Nanobody variants against a chorismate-binding protein from Thermoprotei

The target, a chorismate-binding protein from Thermoprotei, or possibly one domain of it: MIKCPVCGHEGNEGEFKLFKEPWKFRFYDVKRLECPKCHAIFNYYSGTSPKGRKSEFVIKVKPREVKRVKK

The starting nanobody, numbered sequentially along its chain: QLQLVESGGGLVQPGGSLRLSCEASGFTDNIIYNGWYRQAPGKQRELVAFIFGGGLTEYADSVKGRFTISRDNAKNTVYLQMNSLRPEDTAIYYCAADRNGGYYEYEYWGKGTPVTVSS

Co-folded model of the target and the binder:
Amino acid sequence: MIKCPVCGHEGNEGEFKLFKEPWKFRFYDVKRLECPKCHAIFNYYSGTSPKGRKSEFVIKVKPREVKRVKK
Amino acid sequence: QLQLVESGGGLVQPGGSLRLSCEASGFTDNIIYNGWYRQAPGKQRELVAFIFGGGLTEYADSVKGRFTISRDNAKNTVYLQMNSLRPEDTAIYYCAADRNGGYYEYEYWGKGTPVTVSS
Repeated sequence: MIKCPVCGHEGNEGEFKLFKEPWKFRFYDVKRLECPKCHAIFNYYSGTSPKGRKSEFVIKVKPREVKRVKK
Repeated sequence: QLQLVESGGGLVQPGGSLRLSCEASGFTDNIIYNGWYRQAPGKQRELVAFIFGGGLTEYADSVKGRFTISRDNAKNTVYLQMNSLRPEDTAIYYCAADRNGGYYEYEYWGKGTPVTVSS
């Protein structure tokens, strides 16, 4: 279950539109997603740490950074 | 640019404590990773502790239970509380940070703060 960091909408990953191709950040797989309810853009991080601990979190993407990423 | 400045290092006796600070300035929003690393003379730089934006922290086995990483978002500052210091903790300690993992974002490093643990 993923929770939108802006409006709190919860859903399965497939309910969120993939904004661009996923990438890696350290031990996380990162997906940039769009909320189906409020259309906020956020990054979804999921991975397993070196000590074997699973970790997931979300960080909202500021409008300026969405524009800068297209560079 | 994001800049990192460490402070709080120095000379301390075995068993003592130090608190290192790493203050970030410039483009500090969306920092999602902070790490403390150390490098002793003749050795490779090693990870000591990290903290992610989601709150996950991990420690090298050699410091677990003695060191605590924390972050004060209001001050854009990450800390390393070092207790029960030992001579083998002697090193230059470096702060590192990553922002949101964007295409042109690079890992940022401070210049280091030396810590000496000696009788």

All structures and binding effects described here were predicted by a model, and none was measured in an experiment.

1. The first mutant carried Y104Q, in CDR3, and was predicted to bind on par with the running best, here the starting nanobody. Neither tyrosine nor glutamine kept a steady hold on the target, which probably explained the indifference. Nearby, the backbone of binder G102 gained a hydrogen bond to target W23, without evident benefit. The starting design stayed in place.

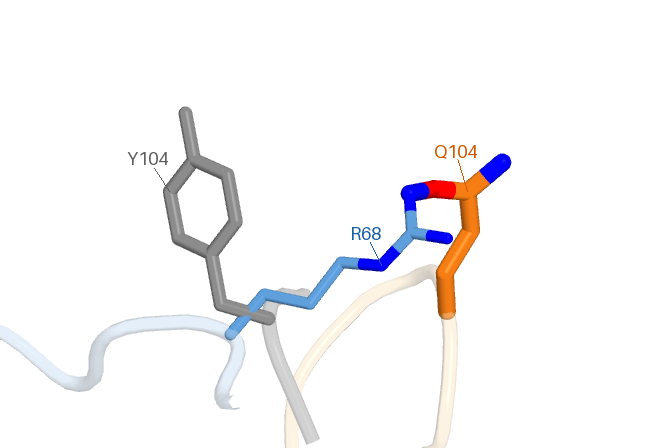
Y104Q near target R68, with the old binder laid onto the new pose, the old side chain in gray, the new one in orange and the target in blue. Dashes in these pictures mark polar contacts in a single prediction; the discussion ignores those that don't recur across predictions.

2. The next mutant combined F52M and G54D in CDR2 with G101V in CDR3, and on this prediction they made binding weaker. Binder F52 had rested against target F25, R26, F27 and Y28, while G54 had grazed target F57 and the G101 backbone had hydrogen-bonded to target W23. The mutant could not be placed reliably on the target, and no single mutation could be blamed.

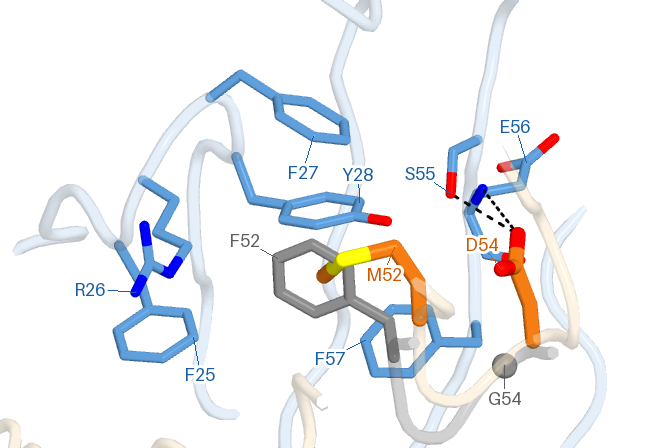
F52M and G54D, with target F25, R26, F27, Y28 and F57.

3. With G54D, N100D and Y104R, the modelled nanobody seemed to bind less strongly than the running best. The original residues had contributed little contact: G54 brushed target F57, N100 lay just within reach of target N43, Y45 and E65, and Y104 had no lasting partner. No dependable structure emerged, so the contacts left the loss unexplained.

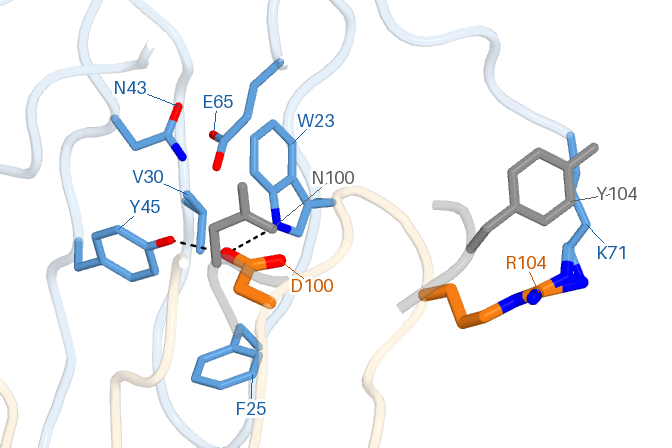
N100D and Y104R, with target W23, F25, N43, Y45 and E65.

4. Taken together, G54D, N100Y and G101V were expected to leave the nanobody bound far less tightly than the running best. Two flexible glycines acquired side chains, and a bulky ring replaced the asparagine beside target N43 and Y45. Crowding or loop strain was conceivable, but the binding geometry was too uncertain to show either.

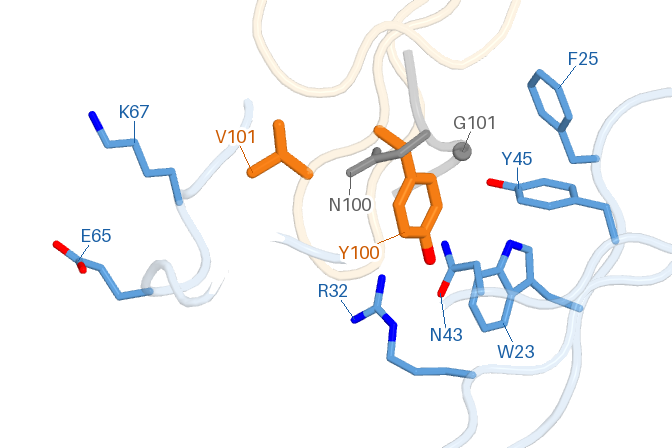
N100Y and G101V, with target W23, R32, N43 and Y45.

5. Carrying G54D, N100D and G101T, the nanobody was computed to be a weaker binder than the running best. Threonine, like valine, branches close to the backbone, and it might have disturbed the hydrogen bond from binder position 101 to target W23, though no trustworthy complex was available to check. Every mutant containing G54D had fared poorly, but that mutation was never examined alone.

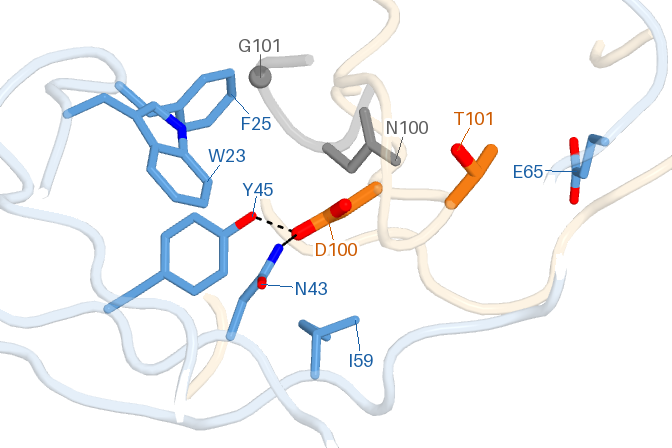
N100D and G101T, with target W23, N43, Y45 and I59.

6. The single mutant N100D was predicted to show far weaker binding than the running best. Asparagine had only skimmed target N43, Y45 and E65, and with aspartate the model found no convincing way to seat the nanobody. The two side chains are nearly the same size, so one possible reading was that, in this version of the binder, the new negative charge lacked good partners or sat too near target E65.

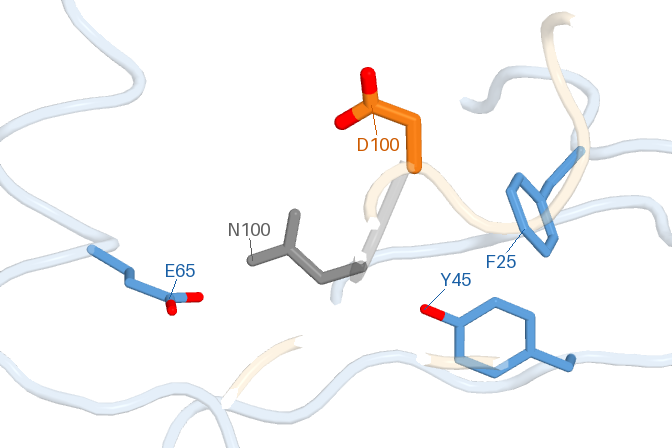
The N100D variant laid onto the earlier design's pose, with target F25, Y45 and E65.

7. The next mutant joined F52L and G53I with N100D, and on this prediction they made binding stronger. It became the running best. The nanobody shifted on the target: L52 kept only target F27 among the phenylalanine's partners, I53 pressed against target F57, which glycine had hardly reached, and D100 hydrogen-bonded to target N43 and Y45 while lying against Y45 and I59. Binder I32 also reached target F57, F50 reached target P50, and the G102 backbone bonded to target R32. In exchange, binder Y33, L56 and Y59 lost their respective holds on target F25, F27 and K51. Since N100D alone had been so damaging, the CDR2 pair plausibly allowed a pose in which aspartate found partners, although the share of each mutation remained unknown.

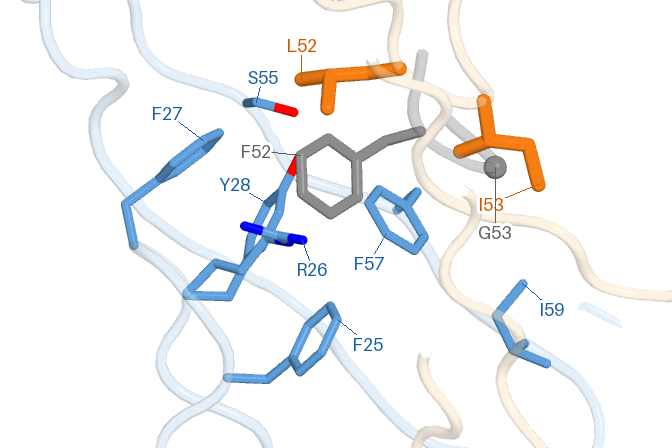
F52L and G53I, with target F25, R26, F27, Y28 and F57.

8. The L56H mutant, built on that new background, seemed in the model to bind far less strongly than the running best. This CDR2 leucine had leaned on target R53, whose long side chain offers a nonpolar stretch beneath its charged tip. The more polar histidine may have suited that surface poorly, but its own contacts could not be established.

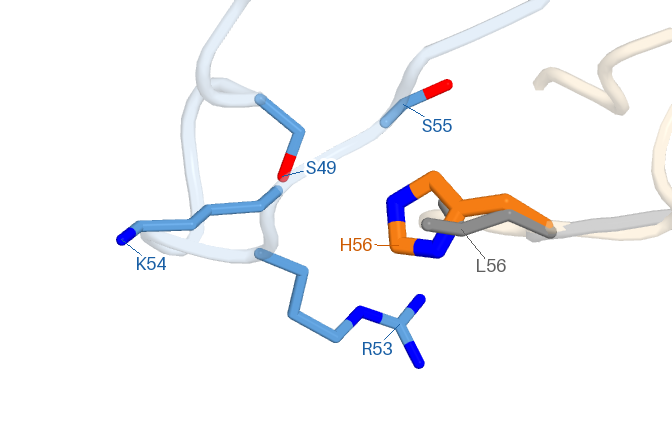
The L56H variant laid onto the earlier design's pose, with target S49, R53, K54 and S55.

9. Taken alone, N30M in CDR1 was expected to leave the nanobody bound much less tightly than the running best. Binder N30 had sat against target I59. Methionine might look a natural partner for isoleucine, yet the mutant had no well-defined placement. The old contact did not explain this, and perhaps the loop needed a compact or polar residue there.

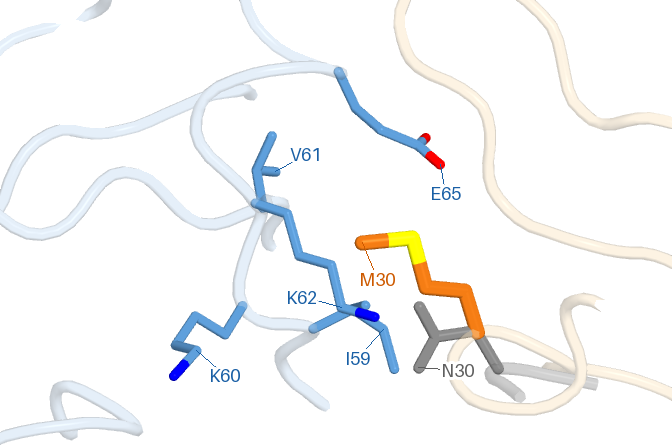
N30M, with target I59, K60, V61 and K62.

10. Carrying E58A in CDR2, the nanobody was computed to be a far weaker binder than the running best. The glutamate had formed a salt bridge with target R53, hydrogen-bonded to target S49 and the backbone of K51, and lain along that lysine. Alanine could supply none of those side-chain bonds, which was the likely reason that no credible complex emerged.

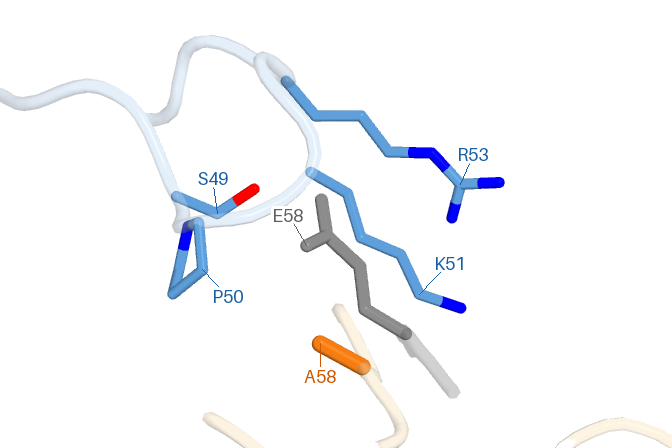
E58A, with target S49, P50, K51 and R53.

11. The mutant with Y59W, G101R and G102Y was predicted to show much weaker binding than the running best. Each new residue found a partner: W59 rested on target K51, the R101 backbone bonded to target Y45, and Y102 met target V61 and bonded to the backbone of K62. However, the backbone bonds from binder G102 to target R32 and N43 disappeared, as did the hydrogen bonds from binder E105 to target W23 and Y45. The new contacts apparently failed to repay the disruption of CDR3, though no mutation was isolated as the cause.

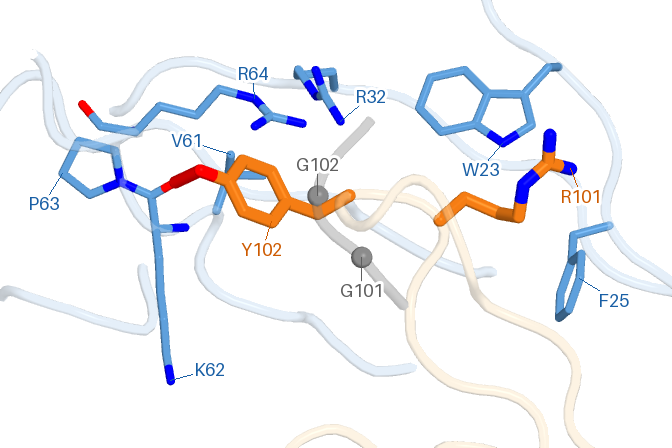
G102Y and G101R, with target W23, R32, V61 and K62.

12. Next came E105Y in CDR3, which on this prediction made binding stronger and was carried forward into the running best. Tyrosine kept the glutamate's partners, hydrogen-bonding to target W23 and Y45 and nestling against W23, F25 and Y45. A ring with a hydroxyl presumably suited this aromatic patch better than a charged carboxylate, which is costly to take out of water. Elsewhere, binder Y103 gained contact with target R64, while binder D29 lost its salt bridge to target K62.

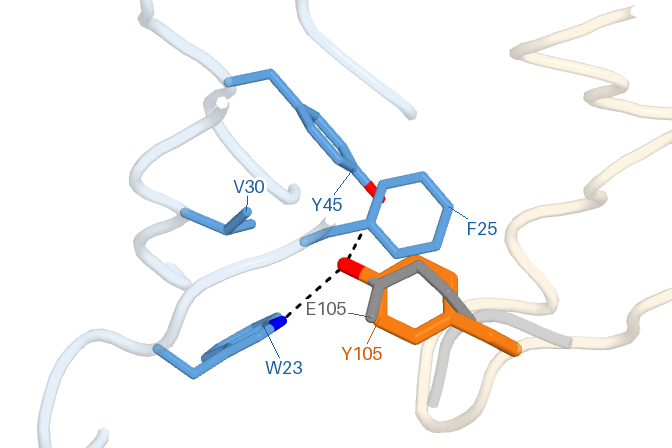
E105Y, with target W23, F25, V30 and Y45.

13. The modelled F50S mutant seemed to bind far less strongly than the running best. This CDR2 phenylalanine had covered target F27 and P50, whereas the small, polar serine made no lasting contact. Binder T57 also lost its backbone bond to target R53, and E58 its bonds to target S49 and K51. New contacts from binder Y33 to target F25 and from L52 to target Y28 did not compensate. The ring therefore appeared to help hold its CDR2 neighbors in position.

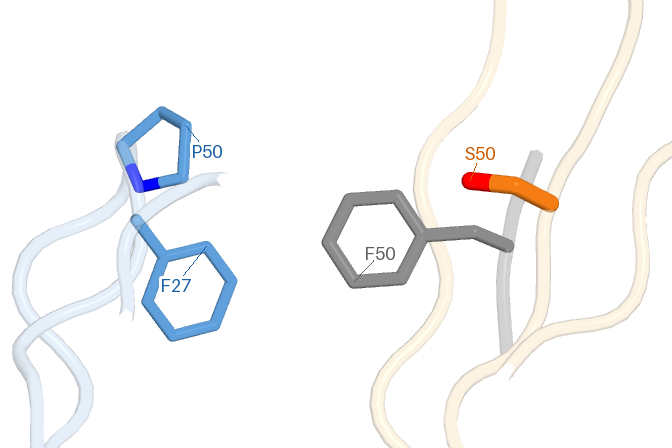
F50S, with target F27 and P50.

14. Taken together, I53A, D100Y and Y105D were expected to give far looser binding than the running best. They shortened the side chain touching target F57, put a large ring where aspartate had bonded to target N43 and Y45, and returned a negative charge to the target's aromatic patch. Any of these could have hurt, and the resulting structure was too doubtful to interpret.

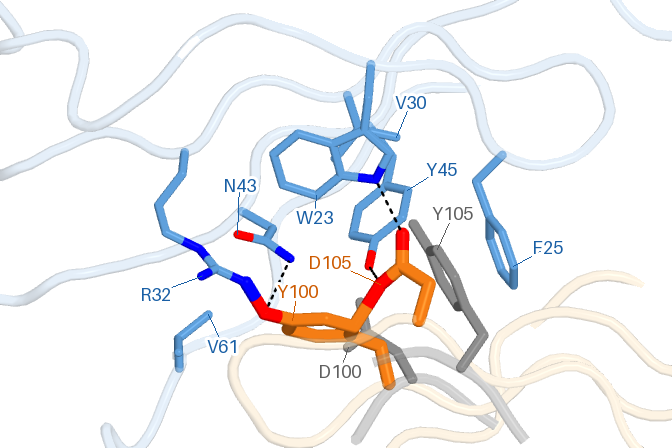
D100Y and Y105D, with target W23, F25, N43 and Y45.

15. Carrying L52H, L56G and Y103F, the nanobody was computed to be a much weaker binder than the running best. The leucines had provided nonpolar contact with target F27 and R53, respectively, and Y103 had lain across target R32, V61 and R64. Losing both leucines was chemically more drastic than losing a hydroxyl, but the mutations came together and yielded no reliable pose, so their effects could not be separated.

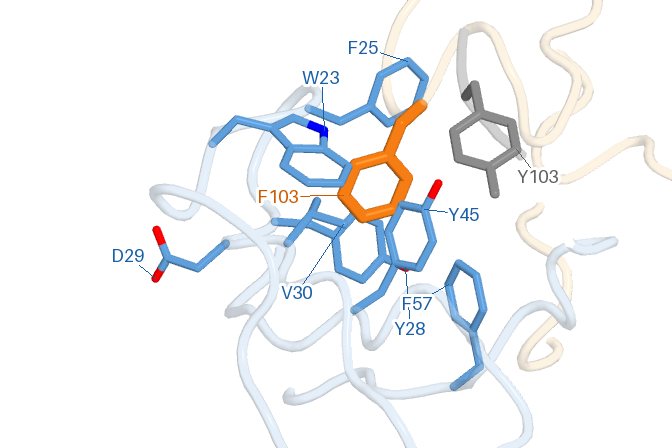
Y103F, with the variant laid onto the earlier design's pose and target W23, F25, Y28, Y45 and F57 drawn.

16. The Y103A mutant was predicted to show weaker binding than the running best. Alanine gave up the ring's contacts with target R32, V61 and R64 and touched target R68 instead. Binder D100 also stopped resting against target Y45, and the G102 backbone lost its bond to target N43. This suggested that the large side chain both covered target surface and steadied the surrounding loop.

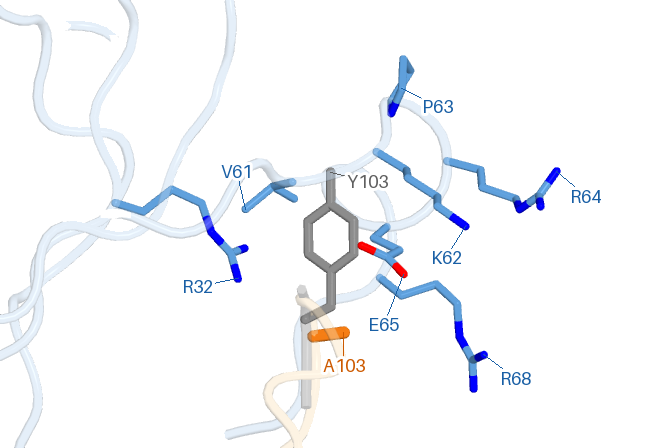
Y103A, with target R32, V61, R64 and R68.

17. Another mutant combined N30W, D100N and Y105I, which on this prediction made binding far weaker. Tryptophan added bulk beside target I59, asparagine removed the charge facing target N43 and Y45, and isoleucine offered neither ring nor hydroxyl to target W23 and Y45. The model could not settle on an arrangement, leaving all three mutations under suspicion.

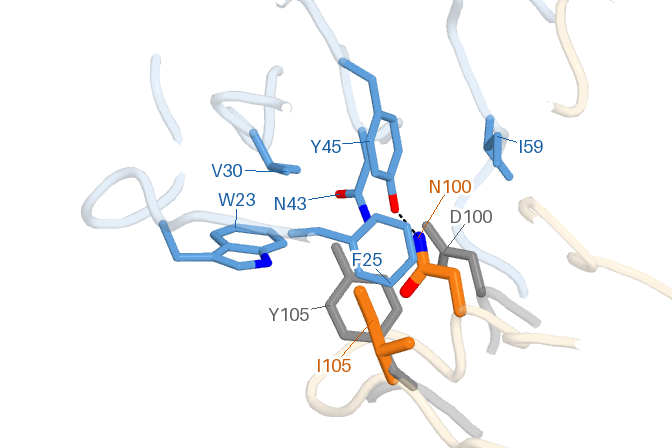
Y105I and D100N, with target W23, F25, N43, Y45 and I59.

18. Taken alone, Y105F was expected to leave the nanobody bound less tightly than the running best. Only a hydroxyl was removed, but the hydrogen bonds to target W23 and Y45 went with it. The ring still touched target W23 and no longer held against F25 or Y45. Since glutamate and tyrosine had both made those bonds and reached all three residues, a hydrogen-bonding tip seemed to seat the side chain in the patch.

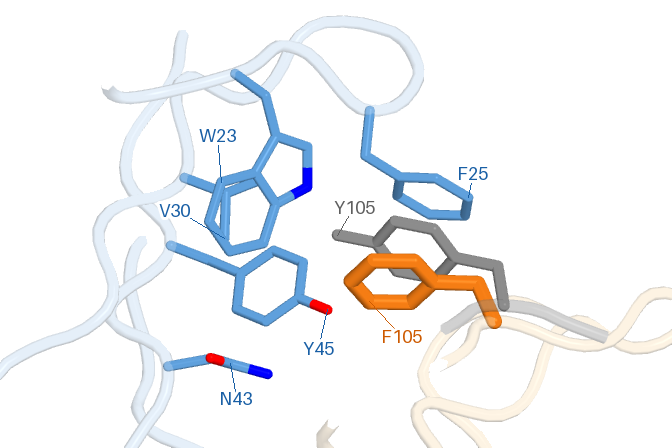
Y105F, with target W23, F25, V30, N43 and Y45.

The best design overall was the twelfth mutant, which carried F52L, G53I, N100D and E105Y and was predicted to bind far more strongly than the starting nanobody, through a confidently modelled interface.

Its sequence was: QLQLVESGGGLVQPGGSLRLSCEASGFTDNIIYNGWYRQAPGKQRELVAFILIGGLTEYADSVKGRFTISRDNAKNTVYLQMNSLRPEDTAIYYCAADRDGGYYYYEYWGKGTPVTVSS

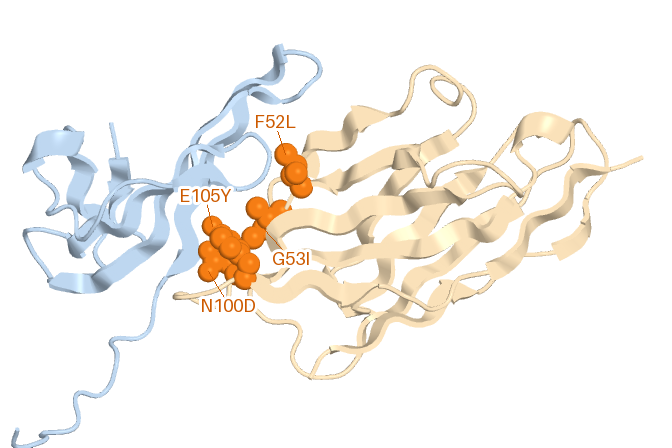
The whole final complex, with the target in pale blue, the binder in pale orange and the side chains that differ from the start as orange spheres.

In CDR3, the predictions favored a side chain at position 105 that combined a ring with a hydrogen-bonding tip: against target W23, F25 and Y45, tyrosine beat both glutamate and phenylalanine. They also favored the large Y103 across target R32, V61 and R64, alongside a glycine at 102 whose backbone bonded to target R32 and N43. Aspartate at 100 engaged target N43 and Y45, but it belonged to an improvement only in the company of L52 and I53, the aliphatic residues facing target F27 and F57.

In CDR2, the predictions favored an aromatic F50 over target F27 and P50, a nonpolar L56 along target R53, and an acidic E58 bonded to target S49 and the K51 backbone. In CDR1, they preferred the compact N30 beside target I59. Binder I32, set among target F25, Y45, F57 and I59, also formed part of the interface, as did the salt bridges from binder D61 to target K51 and from D98 to target R26, although these positions were never varied.

The changes to avoid, on these predictions, were trimming binder positions 50, 58 or 103, putting histidine at 56 or methionine at 30, dropping the hydroxyl at 105, and introducing D100 on its own. Replacing the glycines at 54, 101 or 102 also accompanied weaker predicted binding every time, though always together with other mutations.